Side-chain swaps in a minibinder against a Sulfurovum beta-lactamase

The binder covers a mostly helical surface where aromatic and aliphatic side chains lie among charged ones. The target is a protein annotated as a beta-lactamase from an unclassified Sulfurovum, possibly just one domain of it, and the binder has 67 residues. All structures and binding changes here are computed, and none has been checked by experiment.

Target sequence: MATLQEAIDAFNNNELELSFKLFHELKSTNDADVLFYIGLHYKEGYGTAVDMDNALYYWKKANNKGSLDAKYRLLEITQTTSQCCKN

Starting binder: SNEEEKERMKERINKILKMLKRIMDMLIRMRREVGDKDPELKEEIREMQKIVLDMMEVLMDMLEELN

Predicted structure:
Amino acid sequence: MATLQEAIDAFNNNELELSFKLFHELKSTNDADVLFYIGLHYKEGYGTAVDMDNALYYWKKANNKGSLDAKYRLLEITQTTSQCCKN
Amino acid sequence: SNEEEKERMKERINKILKMLKRIMDMLIRMRREVGDKDPELKEEIREMQKIVLDMMEVLMDMLEELN
């Protein structure tokens, strides 16, 4: 099983397919940072196709586990969606 | 008019929200740079993140009330 640091290192080295694989191997830990990064990969299409449903699913789980980064991302999405739909 | 006041207030709130997002981005970078090297500082940064998020939530609630 990969370590969190190995997954982060792959992400920072722009090895996004490896990064996505490594974070998914860590998914069973339910670590808030792991869940946050999985959501980020789905949101931006890092090593996977863009998938907003999965991005929201994993960021909601990360937020429930105490990820402040996930809470921030969820707030951003709420604000952007409201502004987009006003027109 | 009431609508002009609402639009001026929305502009002010969005300006503050932009400043809070910049602060949050700085806090995230600082937290990641600190990592596990200084757990006490990492926790202080997380407390600052909580404060910024609370302010953002208040301001977003105010925007919703103005719509």
């Amino acid at each position: 099983m990969a370590t969190l640091q190995e997954a982060i290192d792959a992400f920072n080295n722009n090895e996004l397919e490896l990064s996505f694989k490594l974070f998914h191997e860590l998914k069973s830990t339910n670590d808030a940072d792991v869940l946050f990064y999985i959501g980020l990969h789905y949101k931006e299409g890092y090593g996977t196709a863009v998938d907003m449903d999965n991005a929201l699913y994993y960021w909601k789980k990360a937020n429930n586990k105490g990820s402040l980064d996930a809470k921030y991302r969820l707030l951003e999405i709420t604000q952007t969606t409201s502004q987009c739909c006003k027109n | 008019s009431n609508e002009e006041e609402k639009e001026r207030m929305k502009e002010r709130i969005n300006k503050i929200l932009k400043m809070l997002k910049r602060i949050m981005d700085m806090l995230i970078r600082m937290r990641r740079e600190v990592g596990d090297k200084d757990p006490e500082l990492k926790e202080e940064i997380r407390e600052m993140q909580k404060i910024v998020l609370d302010m953002m939530e208040v301001l977003m609630d105010m925007l919703e009330e103005l719509n």

At the outset, the binder's first helix runs past target D69, Y72 and Q79, while its second lies against target L68, K71 and L75. Each variant is compared with the working design, the best so far, and swap positions always refer to the binder.

The first variant swaps K to Q at position 10, L to I at 17 and L to D at 53, and is predicted to destabilize the complex. Binder L53 rested against target L68, K71 and Y72. Aspartate forms a salt bridge with K71 but leaves the other two, probably a poor trade for nonpolar packing.

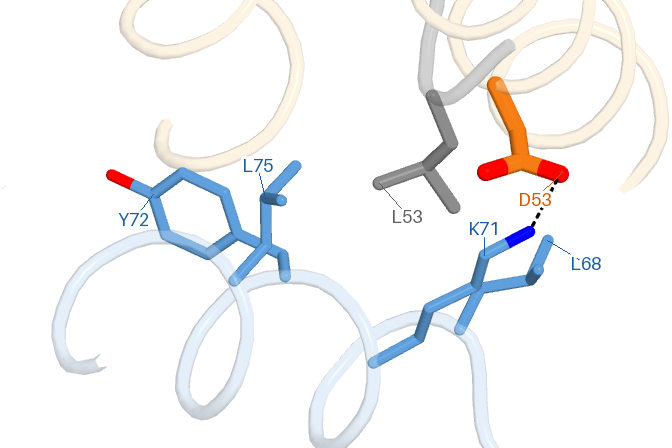
L to D at 53 near target L68, K71 and Y72, with the old side chain gray, the new one orange and target residues blue. In every panel, a dashed line is a polar contact in that particular model; only those that persist from model to model count as bonds in the text.

Swapping K to M at 21, D to E at 25 and I to M at 28 is predicted to stabilize the complex greatly. In the first helix, binder M28 reaches target F36 as well as D69 and Y72, and the longer E25 adds packing on target Y72 and a salt bridge to R73. Binder M21 gives up a hydrogen bond to target Q79, while binder R32 gains target F11 and N12. Longer reach plausibly helps, though no swap is isolated. This becomes the working design.

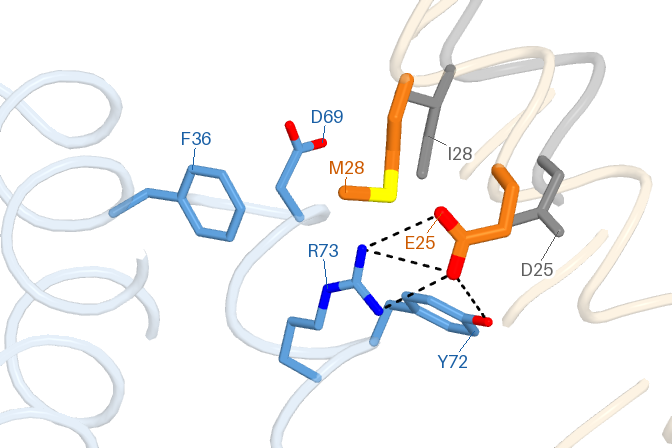
I to M at 28 and D to E at 25, with target F36, D69, Y72 and R73.

With E to I at 25, M to N at 28 and M to T at 60, strong destabilization is predicted. No reliable placement of the binder emerges, so contacts cannot explain the result.

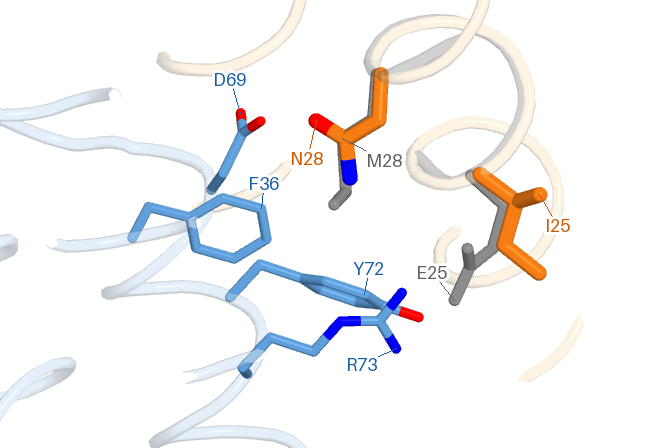
M to N at 28 and E to I at 25, overlaid on the working design's pose near target F36, Y72 and R73.

M to R at 21, E to D at 25 and M to I at 28 are together predicted to destabilize the complex sharply. Binder R21 gains a salt bridge to target E76, but the two reversions lose target R73 and F36, and binder R32 lets go of F11 and N12. The new charge pair apparently cannot compensate.

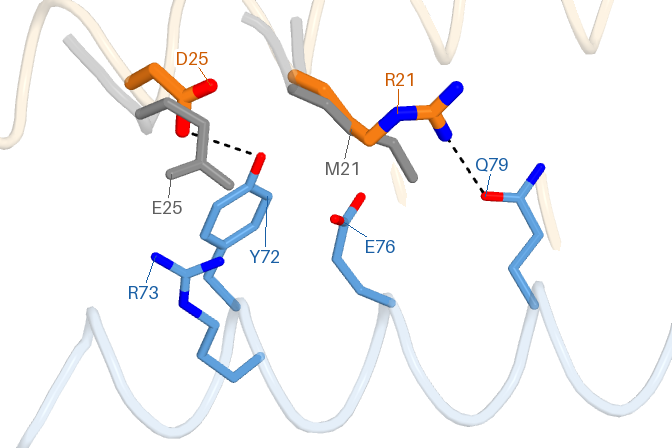
M to R at 21 and E to D at 25, with target Y72, R73, E76 and Q79.

Next come M to E at 21, R to Q at 46 and M to F at 60, which are predicted to destabilize the complex. Binder E21 leaves target Y72 and sits near E76, where like charges may repel. Binder Q46 loses the hydrogen bond to the target G66 backbone, while F60 still touches target L75 and Q79.

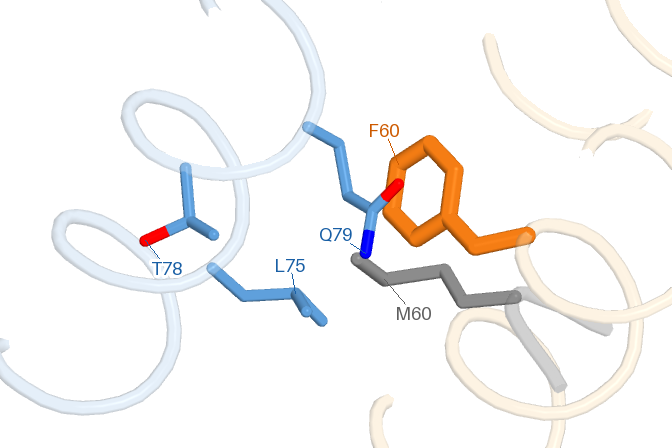
M to F at 60, with target L75, T78 and Q79.

For R to K at 31, V to L at 34 and D to M at 36, the prediction is a more stable complex. Binder D36 only grazed target Q5, whereas methionine settles against target I8 and D33. Binder K31 pairs with target D69 instead of D33, which binder K42 takes up, and L34 makes no lasting contact. Any of these changes may contribute, and all three swaps enter the working design.

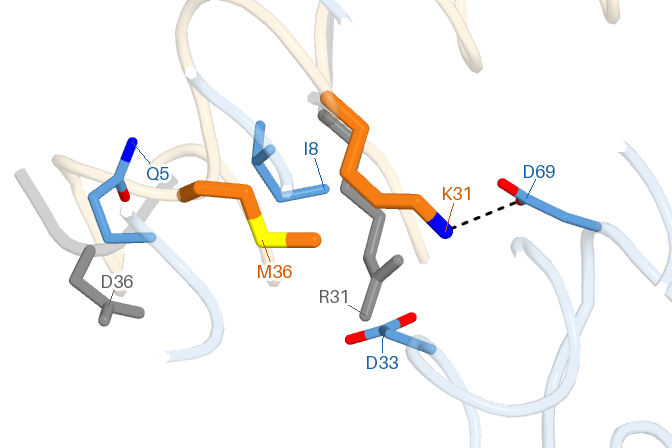
D to M at 36 and R to K at 31, with target Q5, I8, D33 and D69.

A variant with M to V at 28, R to Q at 32 and M to V at 60 is predicted to destabilize the complex severely. Binder R32 lay across target I8, F11, N12 and Y37, and glutamine keeps only F11 and N12. Binder V28 hardly reaches the target. Both side chains seem too short.

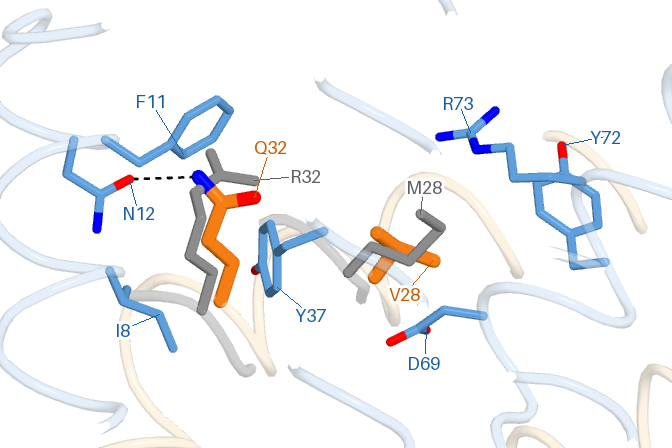
R to Q at 32 and M to V at 28, with target I8, F11, N12, Y37 and Y72.

Changing K to Q at 31, R to S at 32 and K to T at 37 also brings a large predicted destabilization. Binder Q31 loses the salt bridge to target D69, S32 merely brushes target I8 and Y37, and T37 leaves target Q5. The end of the first helix appears to lose much of its hold.

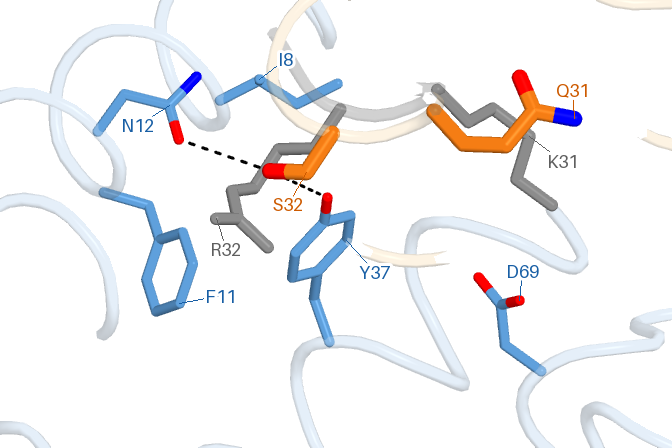
R to S at 32 and K to Q at 31, with target I8, F11, N12, Y37 and D69.

The complex is predicted to be far less stable with E to D at 25, M to Q at 28 and R to I at 32. Binder D25 keeps target Y72 and R73 this time, which points toward the other swaps. Binder Q28 trades packing on target Y72 for a hydrogen bond to R73, and I32 retains only target Y37.

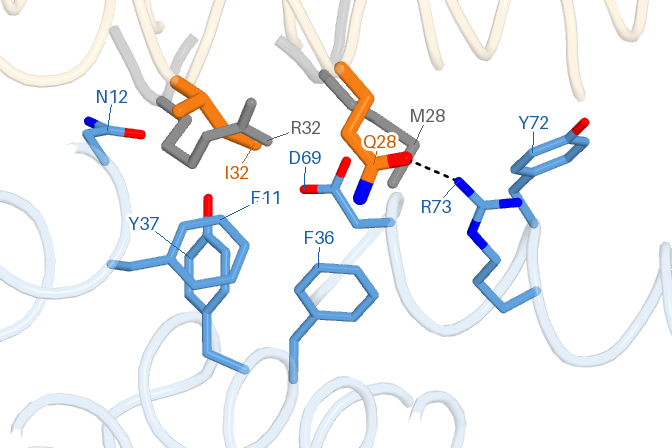
M to Q at 28 and R to I at 32, with target F11, F36, Y37, Y72 and R73.

E to K at 33, M to D at 36 and Q to M at 49 leave predicted stability about unchanged, so the working design stays. Binder M49, in the second helix, packs against target L68 and D69 without glutamine's hydrogen bond. Binder D36 loses target I8 and D33, so either methionine matters little there or another swap offsets it.

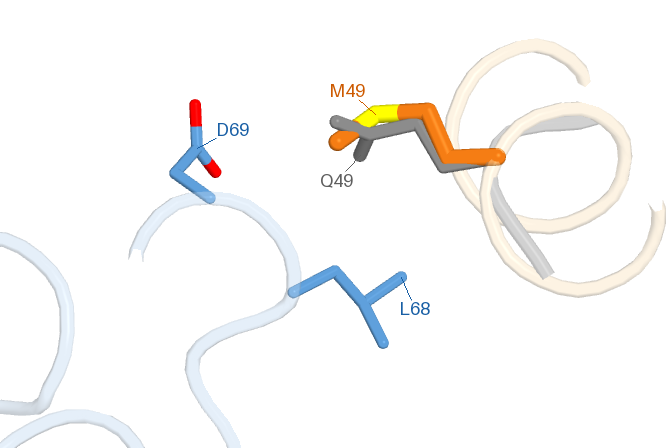
Q to M at 49, with target L68 and D69.

Swaps of R to T at 32, K to E at 42 and Q to N at 49 are predicted to destabilize the complex heavily. Binder T32 hydrogen-bonds to target Y37 but misses I8, and N49 falls short of target D69. Binder E42 turns a salt bridge with target D33 into a likely repulsion.

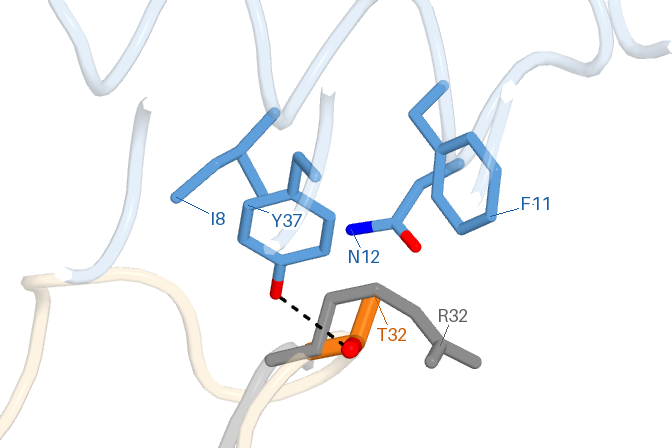
R to T at 32, with target I8, F11, N12 and Y37.

Combining E to Q at 25, K to M at 31 and Q to H at 49 is predicted to destabilize the complex greatly. The modelled arrangement is too uncertain to read contacts from, though the swaps remove charges that paired with target R73 and D69.

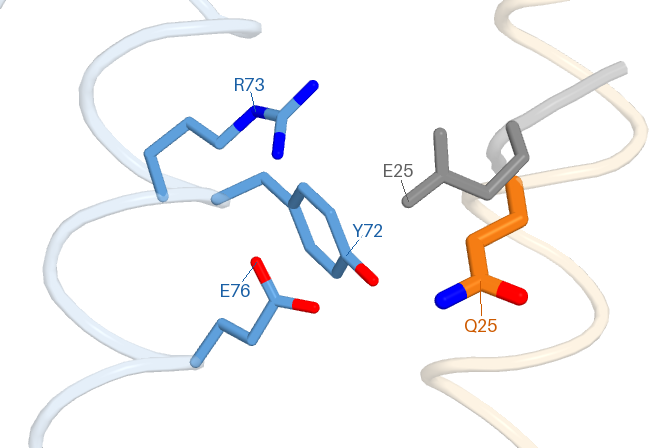
E to Q at 25, with target Y72, R73 and E76.

M to V at 21, E to Q at 25 and E to I at 33 have essentially no predicted effect on stability and are not kept. Binder V21 still meets target Y72, while Q25 only skims it and loses R73. That salt bridge thus looks dispensable here, perhaps because repulsion from target E76 goes too. Q25 alone is unlikely to explain the previous variant.

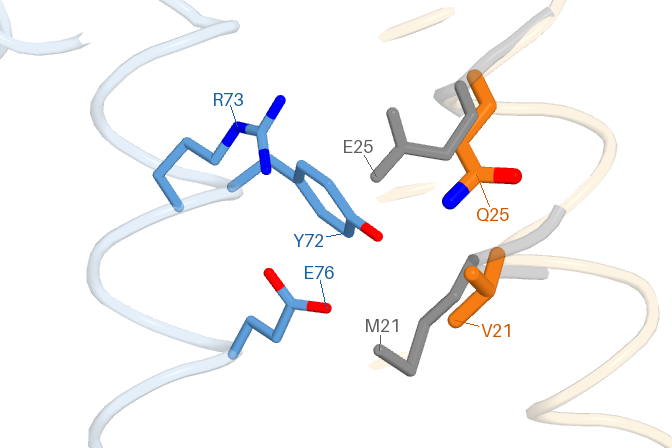
E to Q at 25 and M to V at 21, with target Y72, R73 and E76.

With L to G at 17, K to L at 42 and Q to R at 49, the complex is predicted to lose stability. Binder R49 gains a salt bridge to target D69, but L42 loses one to target D33. Glycine may also loosen the first helix, where binder N14 no longer bonds to target Q79.

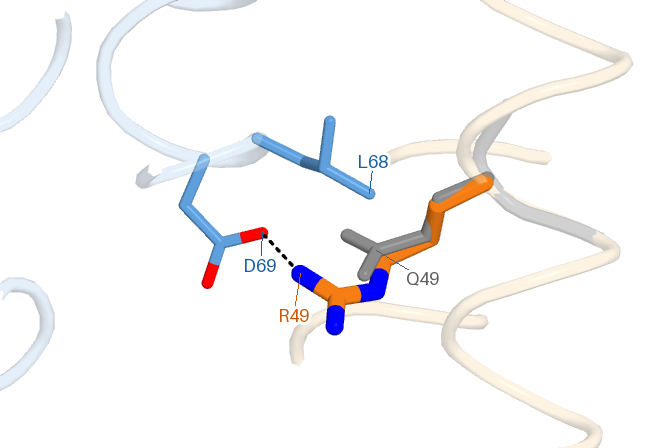
Q to R at 49, with target L68 and D69.

L to T at 17, R to V at 32 and K to V at 50 are predicted to destabilize the complex. Binder T17 touches target Q79 and V50 keeps target L68. The likelier cost is V32, which only grazes target Y37, while binder M28 slips off target F36.

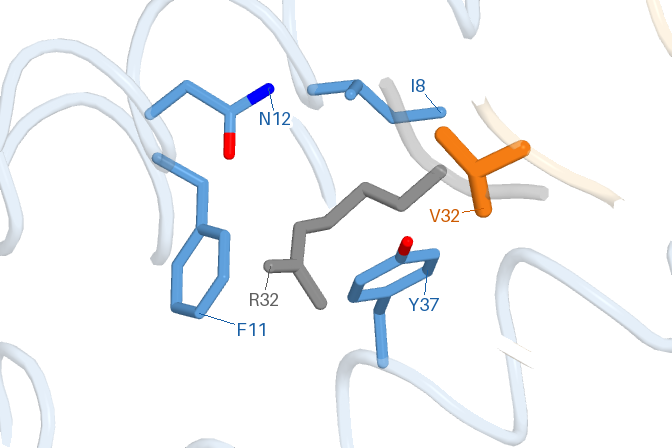
R to V at 32, with target I8, F11, N12 and Y37.

Destabilization is also predicted for R to M at 32, E to D at 33 and R to L at 46. Binder M32 covers target F11 and Y37 but loses I8 and N12, and L46 cannot bond to the target G66 backbone. Arginine's polar tip may matter at both positions.

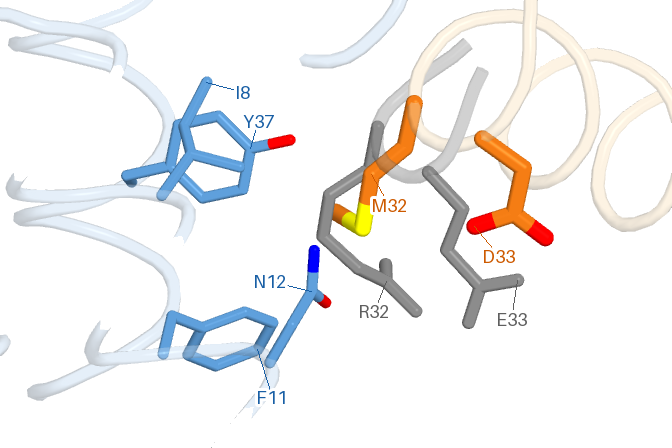
R to M at 32 and E to D at 33, with target I8, F11, N12 and Y37.

K to R at 31, R to H at 46 and Q to G at 49 are predicted to destabilize the complex substantially. Binder R31 keeps target D69, but H46 loses target G66, and G49 loses D69 and nearly all contact with L68. Binder M28 and R32 also shed contacts, suggesting a wider shift.

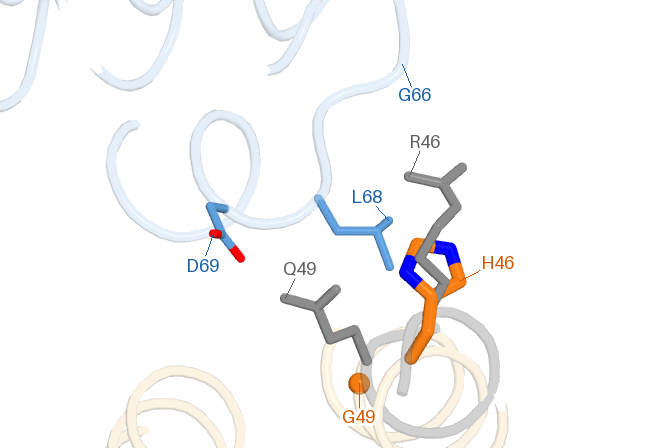
R to H at 46 and Q to G at 49, with target G66, L68 and D69.

The best design overall carries M21, E25, M28, K31, L34 and M36. It is predicted to form a far more stable complex than the start, with a confidently modelled interface.

Final binder: SNEEEKERMKERINKILKMLMRIMEMLMRMKRELGMKDPELKEEIREMQKIVLDMMEVLMDMLEELN

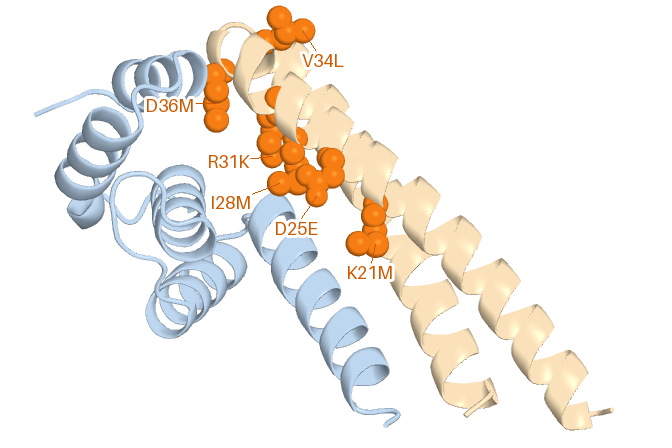
The final complex, with the target pale blue, the binder pale orange and side chains changed from the start as orange spheres.

Although the swaps were never tested singly, the predictions favor long side chains in the middle of the interface: methionine at binder position 28, reaching target F36 and Y72, and arginine at 32, spanning target I8, F11, N12 and Y37. Every variant replacing either in the working design fares worse. They also favor nonpolar residues at 21, 53 and 60 against target Y72, L68 and L75, positive charges at 31 and 42 near target D69 and D33, and arginine at 46 for the target G66 backbone. Position 49 suits glutamine or perhaps methionine, while 25, 33 and 36 tolerate some change. The predictions argue against shortening 28, 32 or 49, placing acids at 21 or 42, and giving up packing to gain a salt bridge.